The starting design was an antibody Fv set against 4a-hydroxytetrahydrobiopterin dehydratase from Gemmatimonadota. Every structure and binding effect here was computed, not measured.

Target: MPTNEPLISGPGLDARLALLAGWASDGAWITREYGTDGWRTTMLVVGAIAFVAEAANHHPDLGVHWDRVTVRLQTHSAGGITEKDLQLAERLEQTITWKPTGGFPGLEGQAGDWLRT

Starting design: VH: DVQLQESGPSLVKPSQTLSLTCSVTGDSVSNNGWSWIRKFPGNRLEYMGYVGDGDRTYYNPSLKSRISITRDTSKNQYYLDLNSVTTEDTATYYCANAGFQYWGQGTLVTVSA VL: DIVLTQSPATLSVTPGNSVSLSCRASQSVSTSLHWYQQKSHESPRLLIKYASTRMSGIPSRFSGSGSGTDFTLSINSVETEDFGMYFCQQIYLNSITFGGGTKLEIK

Backbone model:
């Protein structure tokens, strides 16, 4: 659908970000940084972001560094932050920070901290 | 662990300014936003407003220019000032973070001659 | 302003029975609706965020559903500790308002 996505700002935006740990806003974008233990993990994070963004048909700007990925989201056609940006951010958190603790007894998970939160 | 606590007078005379303080521990008042909410005697809740990043504020239009919400990062506190109060401003006042996950205990303020 | 209308105003129930509390919005708020419990002399407690997501530590007998204008909080097998006030709150876009509340009391 073109263009008329309502902008989210003020108390609504702040309430959403307070429930979405690690994400912040500069007023025009929401942002997140995923720290990693090095390039291999960084590229896995990039791949996960790419997959989720493509499936959602909504894409962030990324900064890719040796041990971190920076993520910036807005809805360009709306000129600001919309529901699309916040929903994508929520899905990214669920995907990237997921661990098999408690609910997946057959899955042991990673032994070390490959992501810095 | 984030904790909020309201403080201030329990009795204010009509036409005066109601001034309340919220003390925050476990987080910095410079992070995100911080809100004031009140509950009237009939159990009606009203969102009053907040102060957030860059000292941006939002105020409920029903309070118009009577309300001011400010913060002091050095004391880790934020404040409510409500001008020209009437008996209709009698309520329990709460501070809360922007996500409404953490609330103060509430403080009853009575406006009475 | 987006008006939230909660019904019924008072709901009397025998412990062990199940109940549903209604919140209706004057215009769509998508899923940007929260549910709170408030017992006497306590602060509001966030139960359900975004219509259906239960907060950590909230018993599984609480659940939320709905989107747009019609929302429901369900409590299966009400326990004596559940009696008190229940409020809905919308946080759609740049607006925040509360419903008038439903008092859940022992029958």

HC and LC mark the binder's heavy and light chains, each numbered sequentially. The Fv sat on a target helix and the loop before it. HC Y47, HC Y50, HC Y58 and LC I96 gathered around target P11, while HC Y50 also hydrogen-bonded to target D14. Farther along, LC Y50 met target R16 and L19.

## Variant 1

In HC R56K + HC Q101I + LC S30Y, the old arginine grazed target D14, the glutamine lay against target L19, and the serine had no steady partner. Introduced into the starting design, these mutations produced a predicted gain in binding.

HC I101 stayed on target L19, LC Y30 reached target E83, and HC K56 made no lasting contact. LC S32 and K49 gained hydrogen bonds to target R16 and the L19 backbone, respectively, though LC L93 lost its bond to target G12. Better nonpolar packing on the leucine may have helped. All three were kept.

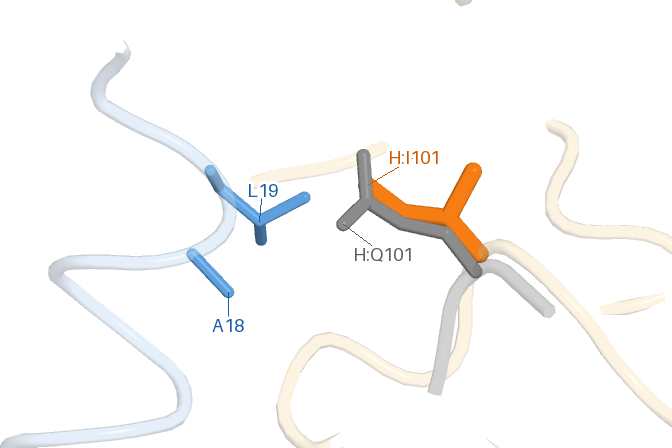
HC Q101I beside target A18 and L19, with the old side chain gray, the new one orange and target residues blue. Throughout, dashed lines are the polar contacts of just the one model drawn; only those that persist from model to model count as bonds in the text.

## Variant 2

LC Y50N + I91T replaced a tyrosine touching target R16, L19 and E90 and an isoleucine touching target A15 and R16. Relative to the best design so far, the pair seemed to favor complex formation in the model.

LC N50 only brushed the tyrosine's partners, and LC T91 kept just target A15. Thinner contacts don't explain a gain, but both were carried forward.

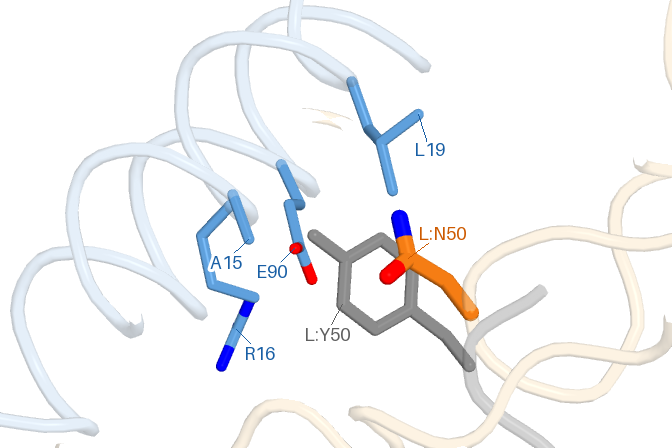
LC Y50N with target A15, R16, L19 and E90.

## Variant 3

HC N32Q + HC G99A + LC Y30I changed residues that, respectively, skimmed target D14, skimmed target A15, A18 and L19, and rested on target E83. The predicted outcome, compared with the best design so far, was a large loss.

No reliable pose emerged. A glycine so near the helix may leave no room for a methyl group, though it was not tested alone.

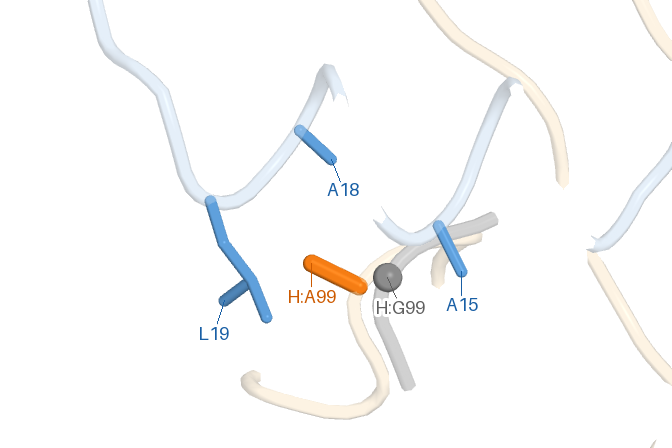
HC G99A with target A15, A18 and L19.

## Variant 4

Before LC N50L + I96F, the asparagine lightly touched target R16, L19 and E90, and the isoleucine sat on target P11. Against the best design so far, this mutant was classed as affinity-neutral by prediction.

LC L50 packed against target R16 and L19, and LC F96 spread over target P11, G12 and A15. The extra contact brought no evident benefit, and neither was kept.

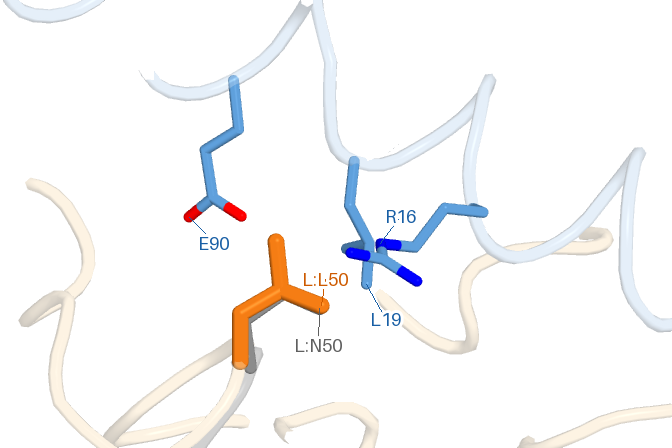
LC N50L with target R16, L19 and E90.

## Variant 5

LC Y30G + N50Y + T91V altered the tyrosine on target E83, the loosely engaged asparagine, and the threonine on target A15. Swapped into the best design so far, they impaired predicted binding.

LC Y50 regained its hydrogen bonds to target R16, but LC G30 merely grazed target Q87, and LC V91 touched target R16 instead of A15. Losing the ring on target E83 or the threonine's fit may have been the cost.

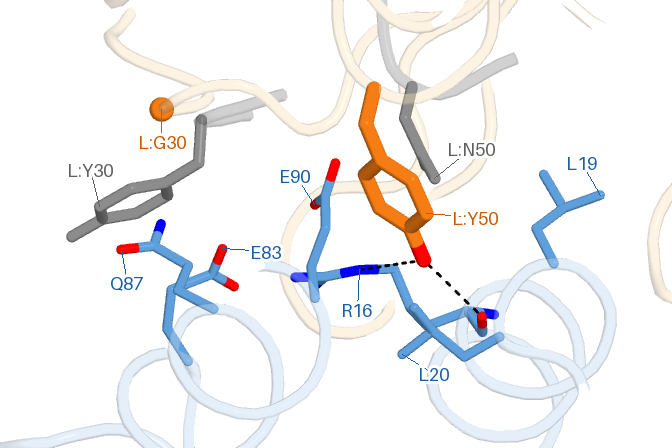
LC N50Y and Y30G with target R16, L19, L20, E83, Q87 and E90.

## Variant 6

LC S32A + N50Y + N94D replaced a serine hydrogen-bonded to target R16, the same asparagine at LC 50, and an asparagine on target P11. In the best design so far, this set produced a computed gain in binding.

LC A32 packed on target R16, LC Y50 bonded to that arginine's backbone and covered target L19 and E90, and LC D94 stayed on target P11. HC F100, LC T31 and LC H34 picked up target A15, E90 and L19, respectively, suggesting a snugger fit. Since LC N50Y also appeared in variant 5, its companions evidently mattered. All three were kept.

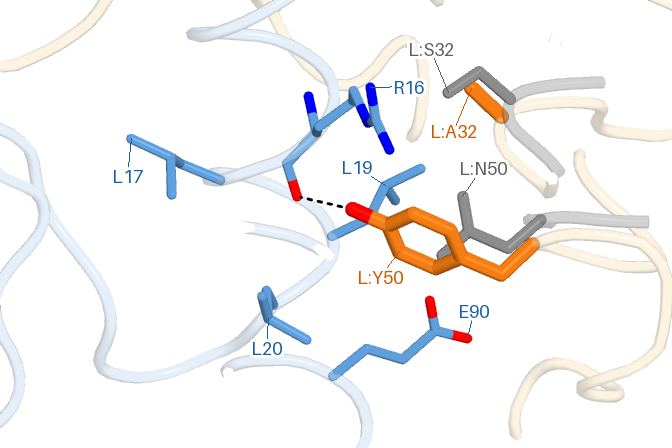
LC N50Y and S32A with target R16, L17, L19, L20 and E90.

## Variant 7

In HC Y50F + HC G99A + LC T91D, the tyrosine had hydrogen-bonded to target D14 and the G10 backbone, the glycine had skimmed the helix, and the threonine had touched target A15. Relative to the best design so far, the set seemed to strongly disfavor the modelled complex.

The pose was unresolved. Plausible causes include the missing hydroxyl, a buried carboxylate, and HC G99A, shared with variant 3.

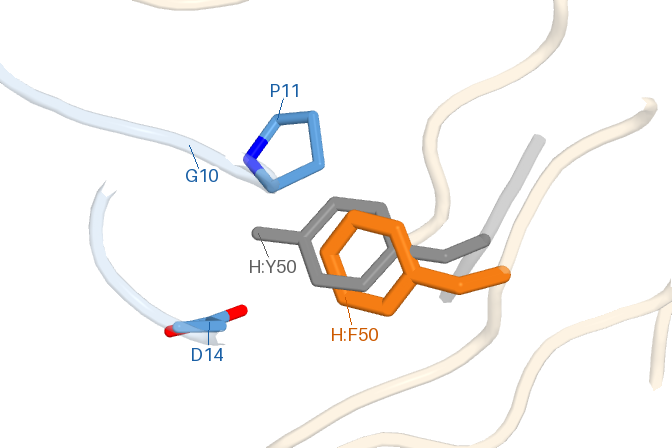
HC Y50F with target G10, P11 and D14.

## Variant 8

HC F100G + LC A32T + LC Y50E changed the residues on target A15, on target R16, and across target R16, L19 and E90, respectively. Next to the best design so far, the expected binding outcome was a heavy loss.

There was no trustworthy pose. Removing both rings probably stripped packing from the helix, and the new glutamate may have repelled target E90.

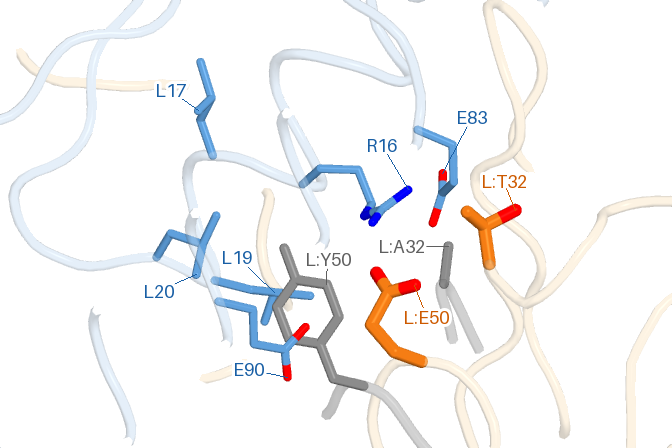
LC Y50E and A32T with target R16, L17, L19, L20, E83 and E90.

## Variant 9

HC Y58D + LC K49L + LC L93E replaced a ring on target P11, a lysine bonded to the target L19 backbone, and a leucine brushing target P6, L7, I8 and G12. The predicted classification, against the best design so far, was strongly affinity-reducing.

The binder could not be placed with confidence. Leucine cannot supply the lysine's hydrogen bond, and the new acids probably suited their nonpolar neighbors poorly.

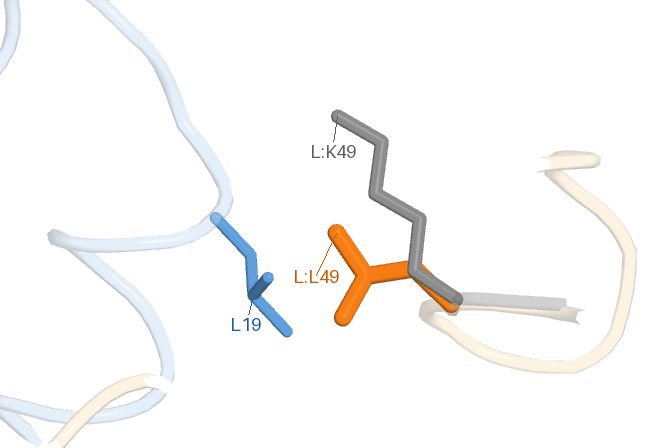
LC K49L near target L19, with the variant laid onto the earlier design's pose.

## Variant 10

HC K56E + LC A32S + LC D94N changed a lysine with no steady contact and restored the original residues on target R16 and P11. Swapped into the best design so far, they sharply impaired computed binding.

LC S32 hydrogen-bonded to target R16 again, LC N94 only grazed target S9 through G12, and HC Y50 lost its bond to target G10. HC E56 made no steady contact, but might have repelled nearby target D14. The reversions may also have undone variant 6's fit.

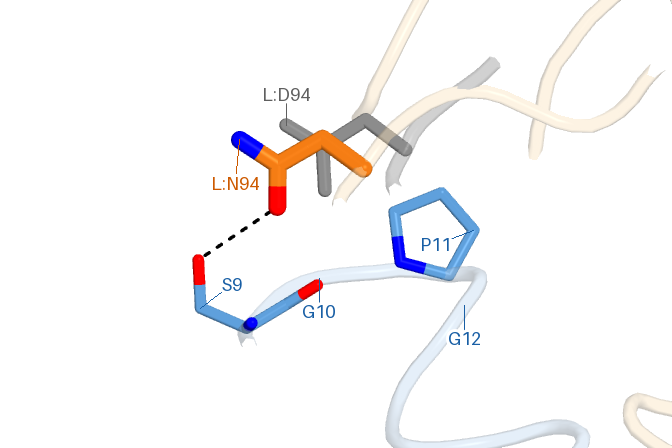
LC D94N with target S9, G10, P11 and G12.

## Variant 11

HC Y50R + LC T91S + LC L93Q replaced the tyrosine spanning target G10, P11 and D14, the threonine on target A15, and the leucine skimming the target loop. Introduced into the best design so far, they produced a predicted loss in binding.

HC R50 formed a salt bridge with target D14, but LC S91 and Q93 made only faint contacts, and HC F100 left target A15. The charge pair apparently could not offset the looser packing.

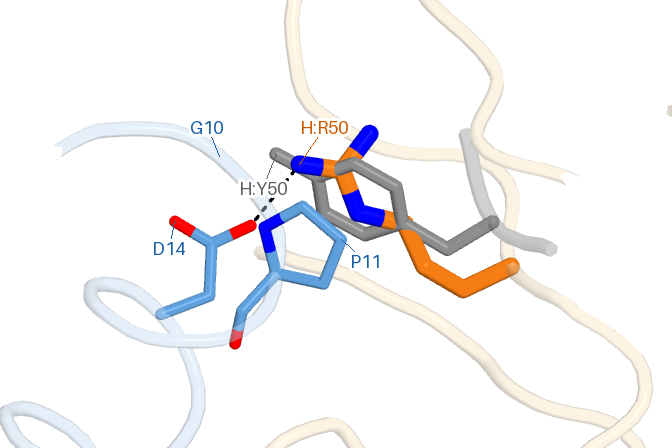
HC Y50R with target G10, P11 and D14.

## Variant 12

HC Y50P + LC Y92N + LC D94N changed that same HC tyrosine, an LC tyrosine grazing target P6, I8, R16 and E83, and the aspartate on target P11. Compared with the best design so far, they seemed to greatly disfavor complex formation in the model.

HC P50 touched only target P11, LC N92 stayed marginal, and LC N94 shifted to target S9. Losing the hydrogen bond to target D14 likely contributed.

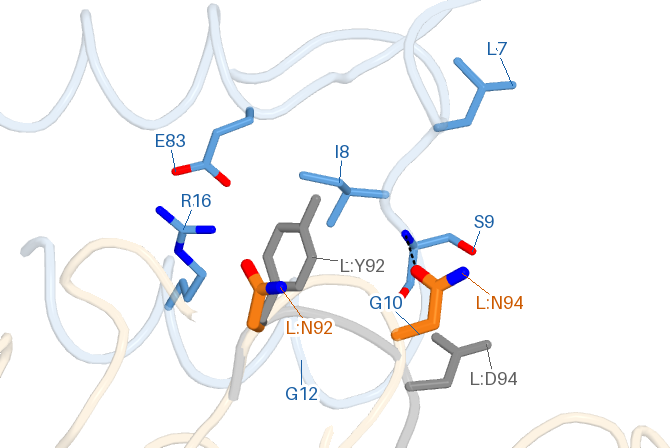
LC D94N and Y92N with target L7, I8, S9, G10, G12, R16 and E83.

## Variant 13

LC Y30F + D94E + I96Y altered the ring on target E83 and two residues on target P11. The computed outcome against the best design so far was a large loss.

No dependable pose resulted. Phenylalanine had been tolerated at LC 96 in variant 4, so the added hydroxyl, or enlarging both residues together, may have crowded the proline.

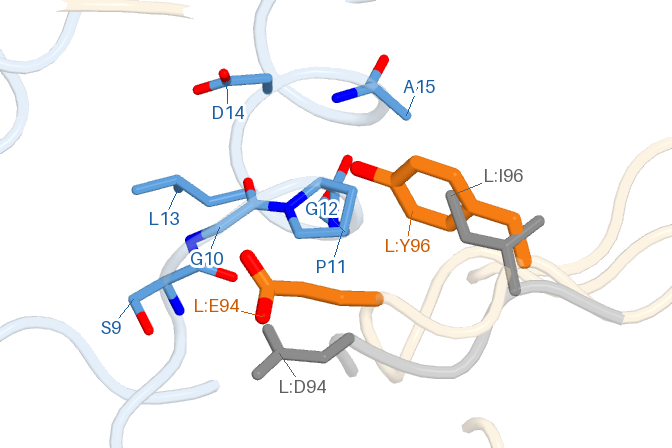
LC I96Y and D94E, laid onto the earlier design's pose, with target S9 through A15.

## Variant 14

In LC L33F + Y92S + S95P, only the old tyrosine had touched the target, lightly, at P6, I8, R16 and E83. Against the best design so far, the mutant was predicted to be affinity-enhancing.

LC F33 and P95 had no steady contacts, and LC S92 just grazed target R16. However, LC D94 gained a hydrogen bond to the target G12 backbone and LC I96 packed on that glycine, while HC Y50 let go of target G10. The effect was probably indirect, perhaps with proline shaping CDR-L3. All three were kept.

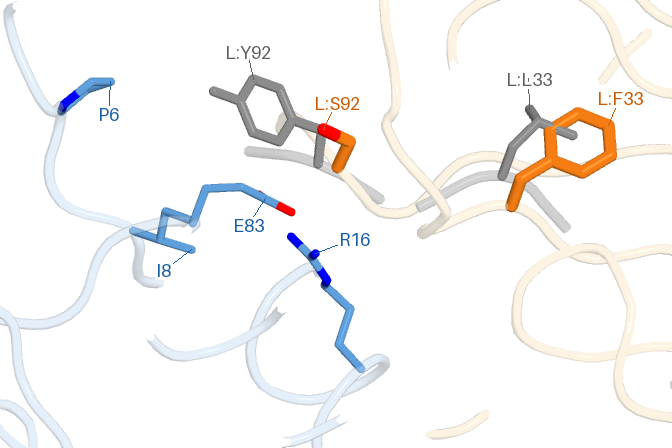
LC Y92S and L33F with target P6, I8, R16 and E83.

## Variant 15

LC A32E + Y50R + D94V replaced the alanine on target R16, the tyrosine covering target R16, L19, L20 and E90, and the aspartate at target P11 and G12. Swapped into the best design so far, they severely impaired predicted binding.

No pose was credible. The new charges could in principle pair with target R16 and E90, but may have been too bulky or poorly placed.

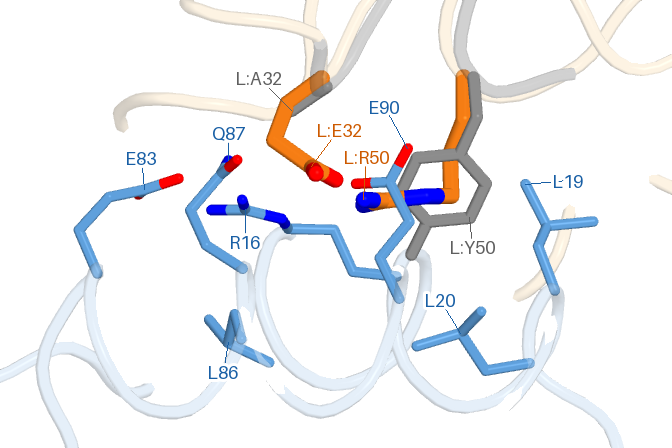
LC Y50R and A32E, laid onto the earlier design's pose, with target R16, L19, L20, E83, L86, Q87 and E90.

## Variant 16

LC Y50W + D94Y enlarged the tyrosine bonded to the target R16 backbone and the aspartate bonded to the target G12 backbone. In the best design so far, the pair produced a large computed loss in binding.

The placement was again uncertain. Either larger ring may have crowded its site and broken a hydrogen bond.

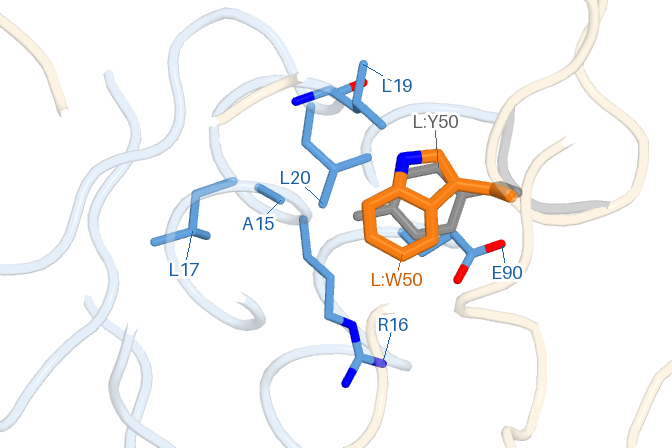
LC Y50W, laid onto the earlier design's pose, with target A15, R16, L17, L19, L20 and E90.

## What the target wants

Variant 14 was the overall best, with a confidently modelled interface and far better predicted binding than the start. It carried HC R56K + Q101I and LC S30Y + S32A + L33F + I91T + Y92S + N94D + S95P.

Final design: VH: DVQLQESGPSLVKPSQTLSLTCSVTGDSVSNNGWSWIRKFPGNRLEYMGYVGDGDKTYYNPSLKSRISITRDTSKNQYYLDLNSVTTEDTATYYCANAGFIYWGQGTLVTVSA VL: DIVLTQSPATLSVTPGNSVSLSCRASQSVYTAFHWYQQKSHESPRLLIKYASTRMSGIPSRFSGSGSGTDFTLSINSVETEDFGMYFCQQTSLDPITFGGGTKLEIK

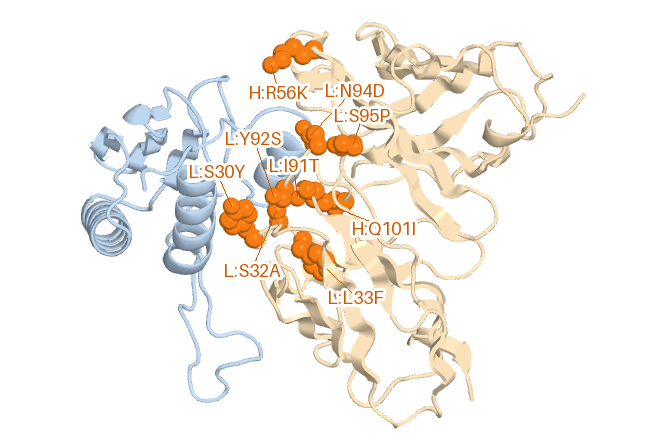
The final complex, with the target pale blue, the binder pale orange and side chains that differ from the start as orange spheres.

The predictions favor enclosing target P11 with HC Y47, HC Y50, HC Y58 and LC I96, with the HC Y50 hydroxyl bonding to target D14 and a short acid at LC 94 near target G12. Along the helix, they favor HC F100 and LC T91 on target A15, a small LC A32 against target R16, and HC I101, LC H34 and LC K49 around target L19. Tyrosines at LC 50 and LC 30 extend the interface to target E90 and E83, although smaller uncharged residues were also tolerated at LC 50.

They disfavor sets that add a side chain at HC G99, enlarge LC 32 or LC 94, or trade interface rings for charges. Because mutations always came in groups, each single-position preference remains an inference.